# A nanobody at the helical face of a DUF317 protein

A leucine sits on a helix of this DUF317 domain-containing protein from Catenulisporales, with a tryptophan and a methionine nearby and charged residues farther out. The nanobody variants below are modelled against that surface.

Target sequence: MNTPSNTKSDHQPYIELVRLALQLKDIHPGATVPSLGGLRAAAITVLPPDADFEDAWHPTFADASRVELRWNEEDGWTLAAFPQDLSNGPTIWRRGFGVLLTPEEVATWLDLLLTMPSASASRDDGPYRSHQQTDRAFEADLAVYSR

Starting nanobody: QVQLQESGGGLVQAGGSLRLSCAASGRLSSFPIMGWYRQAPGKEREFVATIILERNTKYADSVKGRFTISRDNAKNTVYLQMNSLKPEDTAVYYCAAAIRVRRRYTYDEPELYQYWGQGTQVTVSS

Predicted starting complex, target first:
Amino acid sequence: MNTPSNTKSDHQPYIELVRLALQLKDIHPGATVPSLGGLRAAAITVLPPDADFEDAWHPTFADASRVELRWNEEDGWTLAAFPQDLSNGPTIWRRGFGVLLTPEEVATWLDLLLTMPSASASRDDGPYRSHQQTDRAFEADLAVYSR
Amino acid sequence: QVQLQESGGGLVQAGGSLRLSCAASGRLSSFPIMGWYRQAPGKEREFVATIILERNTKYADSVKGRFTISRDNAKNTVYLQMNSLKPEDTAVYYCAAAIRVRRRYTYDEPELYQYWGQGTQVTVSS
Repeated sequence: MNTPSNTKSDHQPYIELVRLALQLKDIHPGATVPSLGGLRAAAITVLPPDADFEDAWHPTFADASRVELRWNEEDGWTLAAFPQDLSNGPTIWRRGFGVLLTPEEVATWLDLLLTMPSASASRDDGPYRSHQQTDRAFEADLAVYSR
Repeated sequence: QVQLQESGGGLVQAGGSLRLSCAASGRLSSFPIMGWYRQAPGKEREFVATIILERNTKYADSVKGRFTISRDNAKNTVYLQMNSLKPEDTAVYYCAAAIRVRRRYTYDEPELYQYWGQGTQVTVSS
């Protein structure tokens, strides 16, 4: 018999497995910025490769001042490309299809997006859940990554 | 080595329907782009449909509205539902998969795909 729990699972093991999946695709993650406030979130800087012609990023990302892979527990995964000219905000791509995609699914999406952004547009938008509501299934799914 | 195996081809009367399946050896979630091509005798191989990630679909104009591509990663299978078939749809249908995407190709160029099935014959009679 389980007592009802309001304890939220730690998302850091999930984010670290995503970082590993990026490395397995030869995508180089830089700094990870931790959550602020009550919303579980992360932002991972994505470093450009030392790449030849065939592995180079699409100009959208190659010419960006910064590329950042983002996650939060409500919206799931997004990628932001910050322009060199700060008069415009970042261009955002949304992964879609939930908040807890497997690390391989996230890395596969990012690999595709960095080379062919026009093919990666999602028709599926969040938010998928609210951090202000108890969601025992989400907590159990997230906790799998801590085991 | 990834292998793709098509099934579901056959003979069907015009106006009829068929569903093709493409089974993959390996995890389909590793393939951001899967597609279908066809080749009629004496003609060049022709793009039919592609699915990018879960549900981003693209179609050749000649099949739009009649054909539907889908994928089921749990079953490692890609499908092509073909409705309102015409004699012009007669061809060998090939499944294709891309694991590494290079920016010099687009989804409708056959050079994008690293893996191809052996094909399944679809024949649409009058």

All structures and binding effects here are computed, with none measured in the lab. Numbering runs sequentially along each chain instead of following an antibody scheme. Each step applies several substitutions to the working design, the best variant so far.

## CDR1 and CDR2 along the helix

Step 1. What do S30P in CDR1 and E54G in CDR2 do?

Prediction: Modelled affinity decreases sharply. The binder's Ser30 normally hydrogen-bonds to target Glu104, while its Glu54 forms a salt bridge with target Arg95 and rests against Phe97. Proline has no hydroxyl and glycine no charge, so both polar links are presumably lost. The variant cannot be placed reliably on the target.

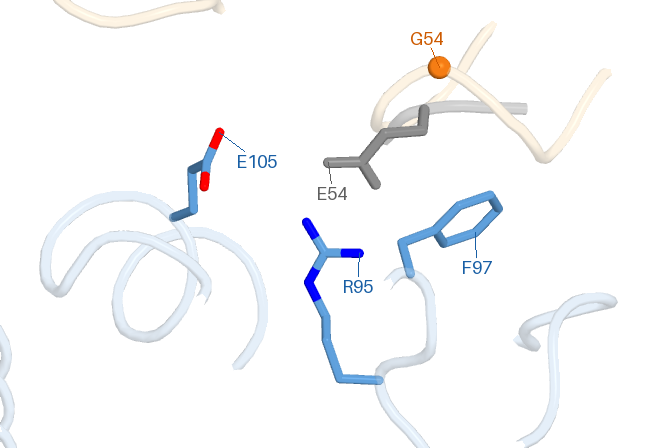
E54G overlaid on the earlier pose near target Arg95, Phe97 and Glu105, with the old side chain gray, the new residue orange and the target blue. Throughout, dashed lines are the polar contacts of just the one model drawn; the description keeps to bonds found in a majority of the models.

Step 2. How do P32L in CDR1 and I52Y in CDR2 fare?

Prediction: They are strongly disfavored by the calculation. Binder Pro32 lies against target Thr108 and Leu112, and binder Ile52 against target Ala119. Larger side chains may crowd the helix, though no dependable pose is available to confirm it.

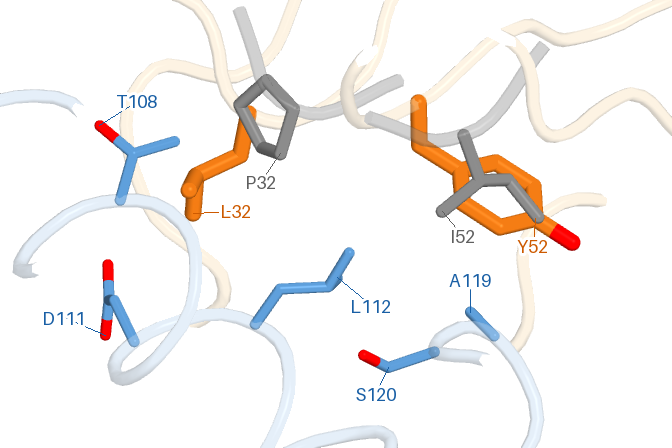
P32L and I52Y beside target Thr108, Leu112 and Ala119.

Step 3. What about R27S in CDR1 with L53P in CDR2?

Prediction: This is expected to hurt badly. Serine cannot reproduce binder Arg27's salt bridge to target Glu104. Proline constrains the backbone and probably covers target Trp109 and Leu112 less well than binder Leu53 does. Where this variant sits is uncertain.

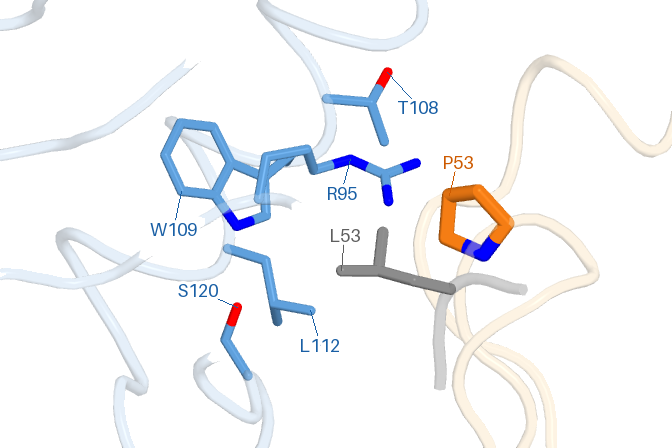
L53P near target Trp109 and Leu112.

Step 4. What happens with I52V, E54Y and R55V in CDR2, plus R103I in CDR3?

Prediction: Computed affinity falls steeply, and no convincing complex emerges. The three original CDR2 residues meet target Ala119, Arg95 and Phe97, whereas binder Arg103 only grazes the surface. Losing the charge that pairs with target Arg95 is one plausible cause.

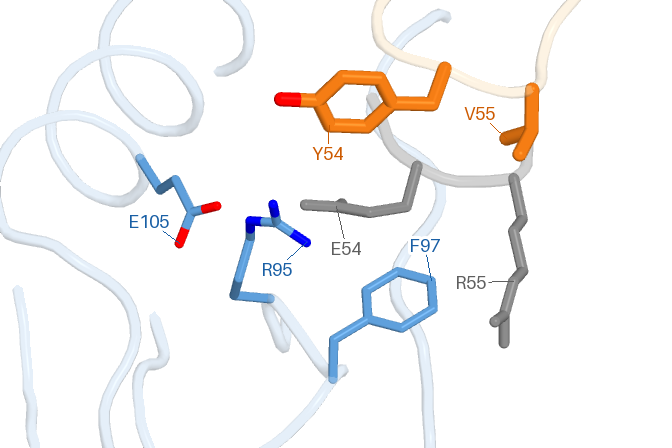
E54Y and R55V beside target Arg95, Phe97 and Glu105.

## CDR3 and the patch around target Leu112

Step 5. How does E54K in CDR2 combine with V101Y in CDR3?

Prediction: The pair is predicted to be very harmful. Lysine would put a positive charge opposite target Arg95. Tyrosine may be too large for the spot where binder Val101 touches target Leu112 and Met116. Both ideas rest on the old contacts, since the new arrangement is unresolved.

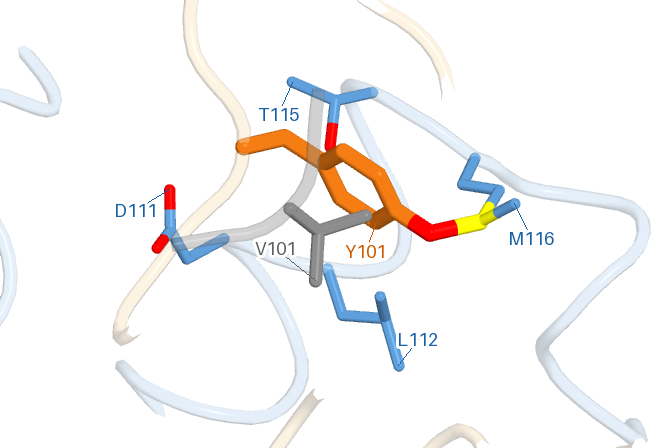
V101Y among target Asp111, Leu112, Thr115 and Met116.

Step 6. What follows from I33F, R55V, V101S and R103Y, spread over all three loops?

Prediction: Modelled affinity increases, and this becomes the working design. Binder Phe33 reaches target Met116 as well as Leu112, which isoleucine already touched. Binder Ser101 gives up valine's contact with Met116, but hydrogen-bonds to target Thr115 and, through its backbone, to Asp111. Binder Tyr103 lies along target Ala56 to Pro59, a stretch arginine only brushed, while binder position 55 lets go of target Phe97. Better packing and hydrogen bonding may both contribute, but no single substitution can take the credit.

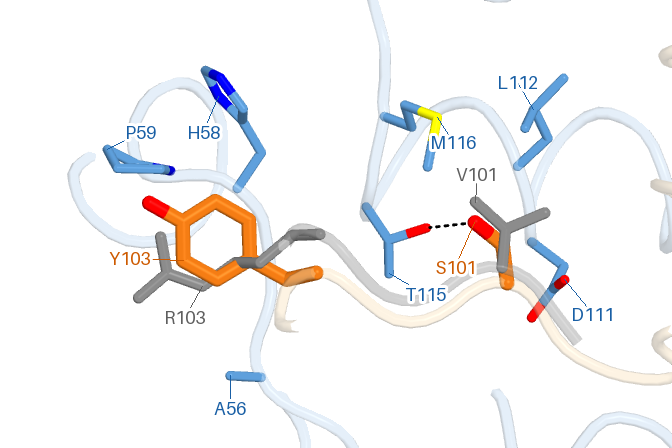
R103Y and V101S with target Ala56, His58, Pro59, Asp111 and Thr115.

Step 7. What do R100Q, Y103H and Y107K do within CDR3?

Prediction: The calculation heavily disfavors them and yields no trustworthy pose. Binder Arg100 forms salt bridges with target Asp26, Asp55 and Asp111, which neutral glutamine cannot do. That seems the likeliest cost, although histidine also shrinks the ring at binder position 103. Binder Tyr107 has only a faint contact with target Met116 to lose.

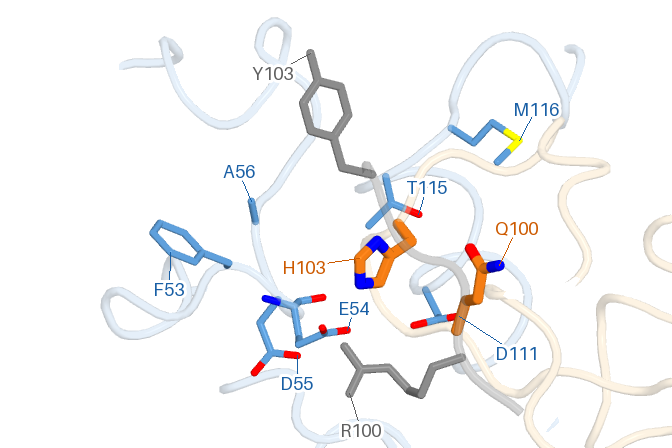
Y103H and R100Q overlaid on the earlier pose near target Asp55, Ala56 and Asp111.

Step 8. And P32V in CDR1, with I99L and Y103R in CDR3?

Prediction: These are expected to help, and all three carry forward. Binder Val32 touches target Thr108 and Leu112, where proline in the preceding design reaches only Thr108. Binder Leu99 keeps the backbone hydrogen bond to target Lys25. Binder Arg103 retains target Ala56 and Pro59 but loses tyrosine's packing on Trp57 and His58, so that ring appears dispensable here.

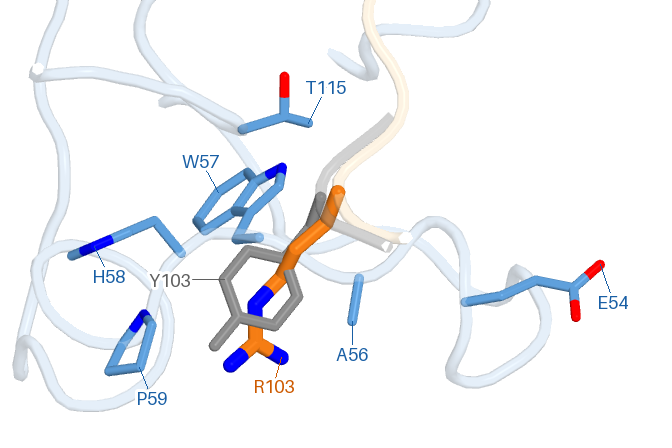
Y103R beside target Ala56, Trp57, His58 and Pro59.

Step 9. How do R27Y, F33Y, I52S and S101Y fare across the three loops?

Prediction: Expected affinity drops a long way, leaving the binding geometry in doubt. Binder Phe33, Ile52 and Ser101 all touch target Leu112, so added polarity at the first two and bulk at the third could disrupt one shared patch. Binder position 27 also loses the charge that pairs with target Glu104.

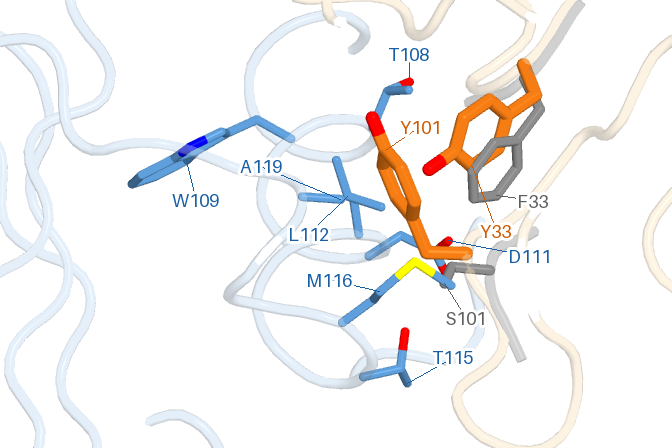
S101Y and F33Y overlaid on the earlier pose around target Leu112, Thr115 and Met116.

Step 10. What is the effect of F33I in CDR1 with Y107F in CDR3?

Prediction: It is predicted to be severely harmful. Binder Ile33 hardly reaches target Leu112, whereas phenylalanine covers both Leu112 and Met116. Binder position 107 skims target Met116 with either ring, so lost packing at position 33 is the more likely explanation.

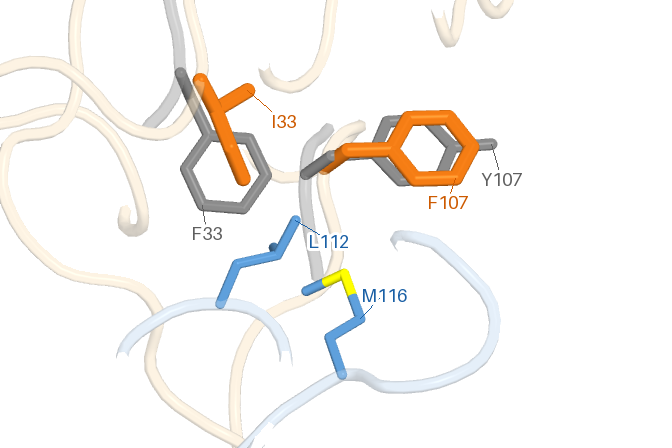
F33I and Y107F near target Leu112 and Met116.

Step 11. What about S101V, D108P and E109D in CDR3?

Prediction: Computed affinity decreases. Binder Val101 keeps the backbone bond to target Asp111 and adds packing on Thr115 and Met116, but lacks serine's hydrogen bond to Thr115. The hydroxyl may be worth more than that packing. Binder positions 108 and 109 have no lasting target contact before or after, though they could affect loop shape.

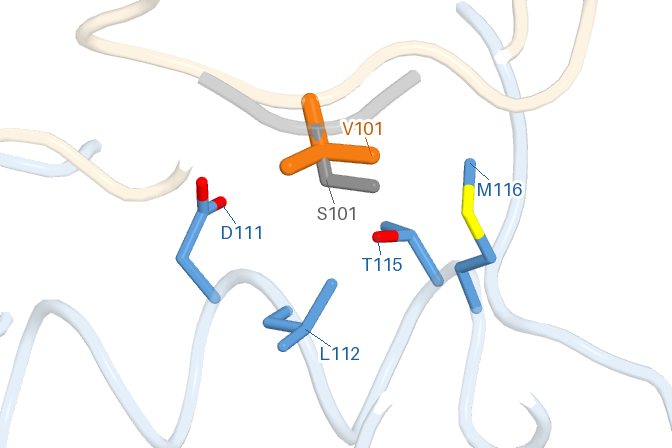
S101V among target Asp111, Leu112, Thr115 and Met116.

## The charged rim

Step 12. What comes of E54Q in CDR2 with R103Y and R104L in CDR3?

Prediction: The set is expected to hurt greatly. Binder Gln54 loses the salt bridge to target Arg95, and binder Leu104 loses the one to the target's own Glu54. CDR2 also releases target Ala119. Binder Tyr103 again spans target Ala56 to Pro59, which apparently does not make up the difference.

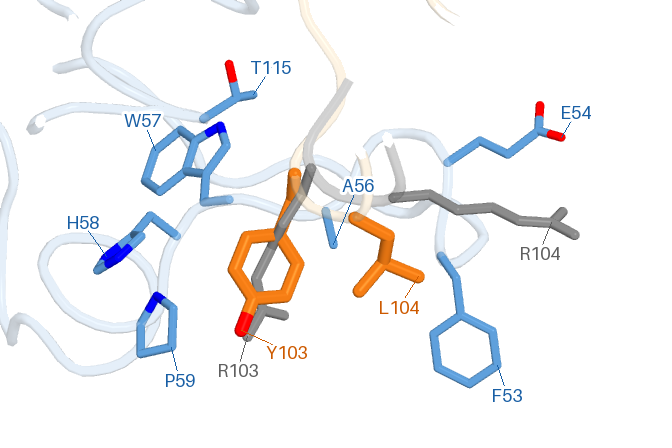
R103Y and R104L near target Phe53, Glu54, Trp57 and Pro59.

Step 13. How does the design respond to S29K, V32L, E54G and R102S?

Prediction: Modelled affinity decreases markedly. In CDR1, Lys29 loses serine's hydrogen bonds to target Glu104 and Thr108, while Leu32 keeps valine's partners. Binder Gly54 and Ser102 forfeit salt bridges to target Arg95 and Asp55, respectively. Binder Arg27's salt bridge and backbone bonds to target Lys25 disappear too, suggesting a wider loosening.

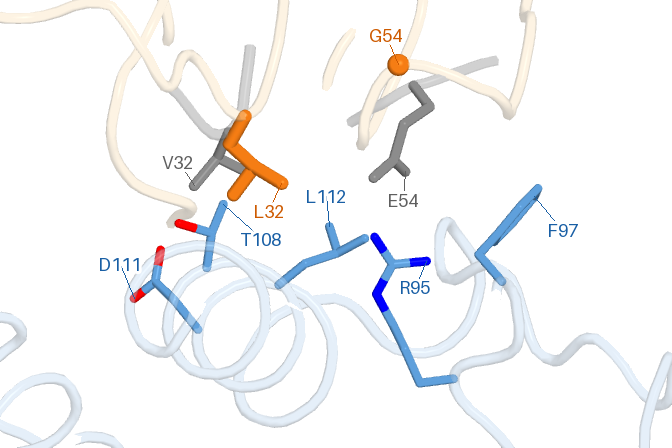
V32L and E54G with target Arg95, Phe97, Thr108 and Leu112.

Step 14. What do S101R and R103Y do in CDR3?

Prediction: They are strongly disfavored by the calculation, with no settled placement on the target. Binder Ser101 fits against target Asp111, Leu112 and Thr115, where arginine may simply be too long. Tyr103 is tolerated in an earlier working design, which points suspicion toward position 101.

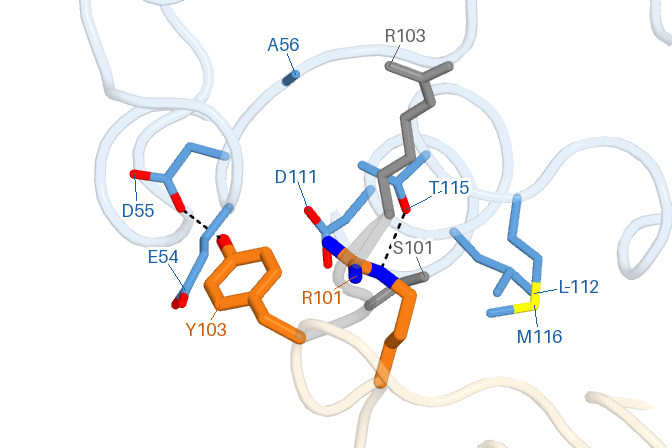
S101R and R103Y near target Ala56, Asp111, Leu112 and Thr115.

Step 15. What happens with R27Y in CDR1 and R100Y in CDR3?

Prediction: A large loss of affinity is expected. Binder Arg27 pairs with target Glu104, and binder Arg100 with target Asp26 and Asp111. Neutral rings are probably poor partners for these acids, although the modelled complex is too uncertain to show what they do instead.

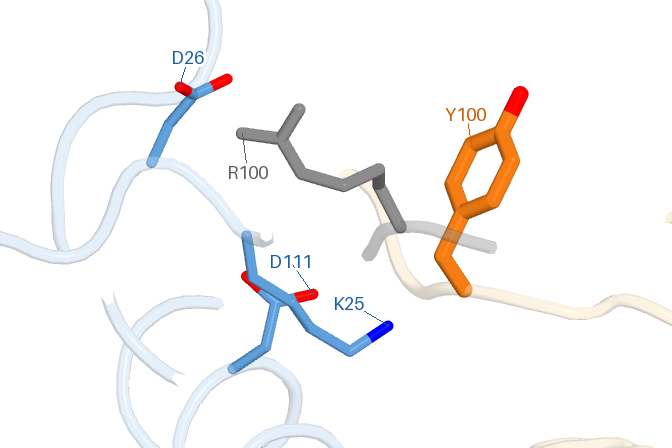
R100Y beside target Lys25, Asp26 and Asp111.

Step 16. How do S30K in CDR1 and T106G in CDR3 fare?

Prediction: They are predicted to be helpful, and both are kept. Binder Lys30 retains the backbone bond to target Lys25 and rests against Glu104 in place of serine's hydrogen bond. Its positive charge may suit that acidic neighbor. Binder position 106 only brushes target Met116 either way, so the contacts do not clearly explain the gain.

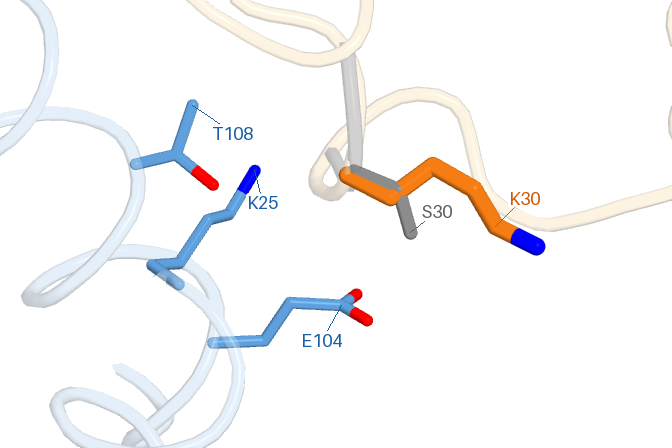
S30K near target Lys25, Glu104 and Thr108.

## The whole interface

The step 16 variant is the best of the series and ranks far above the start in predicted binding. It carries S30K, P32V, I33F, R55V, I99L, V101S and T106G.

Its sequence: QVQLQESGGGLVQAGGSLRLSCAASGRLSKFVFMGWYRQAPGKEREFVATIILEVNTKYADSVKGRFTISRDNAKNTVYLQMNSLKPEDTAVYYCAAALRSRRRYGYDEPELYQYWGQGTQVTVSS

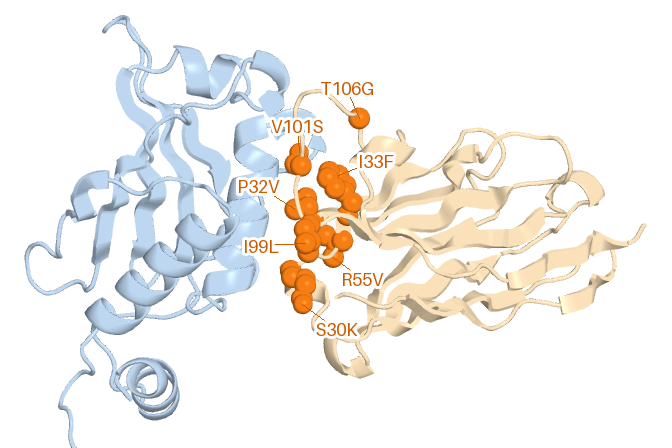
The final complex, with the target pale blue, the binder pale orange and side chains that differ from the start as orange spheres.

## What this target wants from a binder

Because the substitutions come in groups, preferences at single positions are inferences. At the center, the predictions favor a hydrophobic cover for target Leu112, built from binder Val32, Phe33, Ile52 and Leu53, with the phenylalanine extending to target Met116. Beside it, they favor a small hydrogen-bonding residue at binder position 101, facing target Thr115.

Around the rim, they favor complementary charges: binder Arg27 for target Glu104, binder Glu54 for target Arg95, binder Arg100 for target Asp26 and Asp111, and binder Arg102 and Arg104 for target Asp55. Binder Ser29 and Lys30 add contacts with target Glu104, while binder position 103 appears able to take arginine or tyrosine.

The calculations disfavor variants that remove those salt bridges, put a bulky residue at binder position 101, shrink Phe33, or replace Ile52 or Leu53. Every variant that gives up the binder's Glu54 ranks far lower, so the predictions favor keeping an acid opposite target Arg95.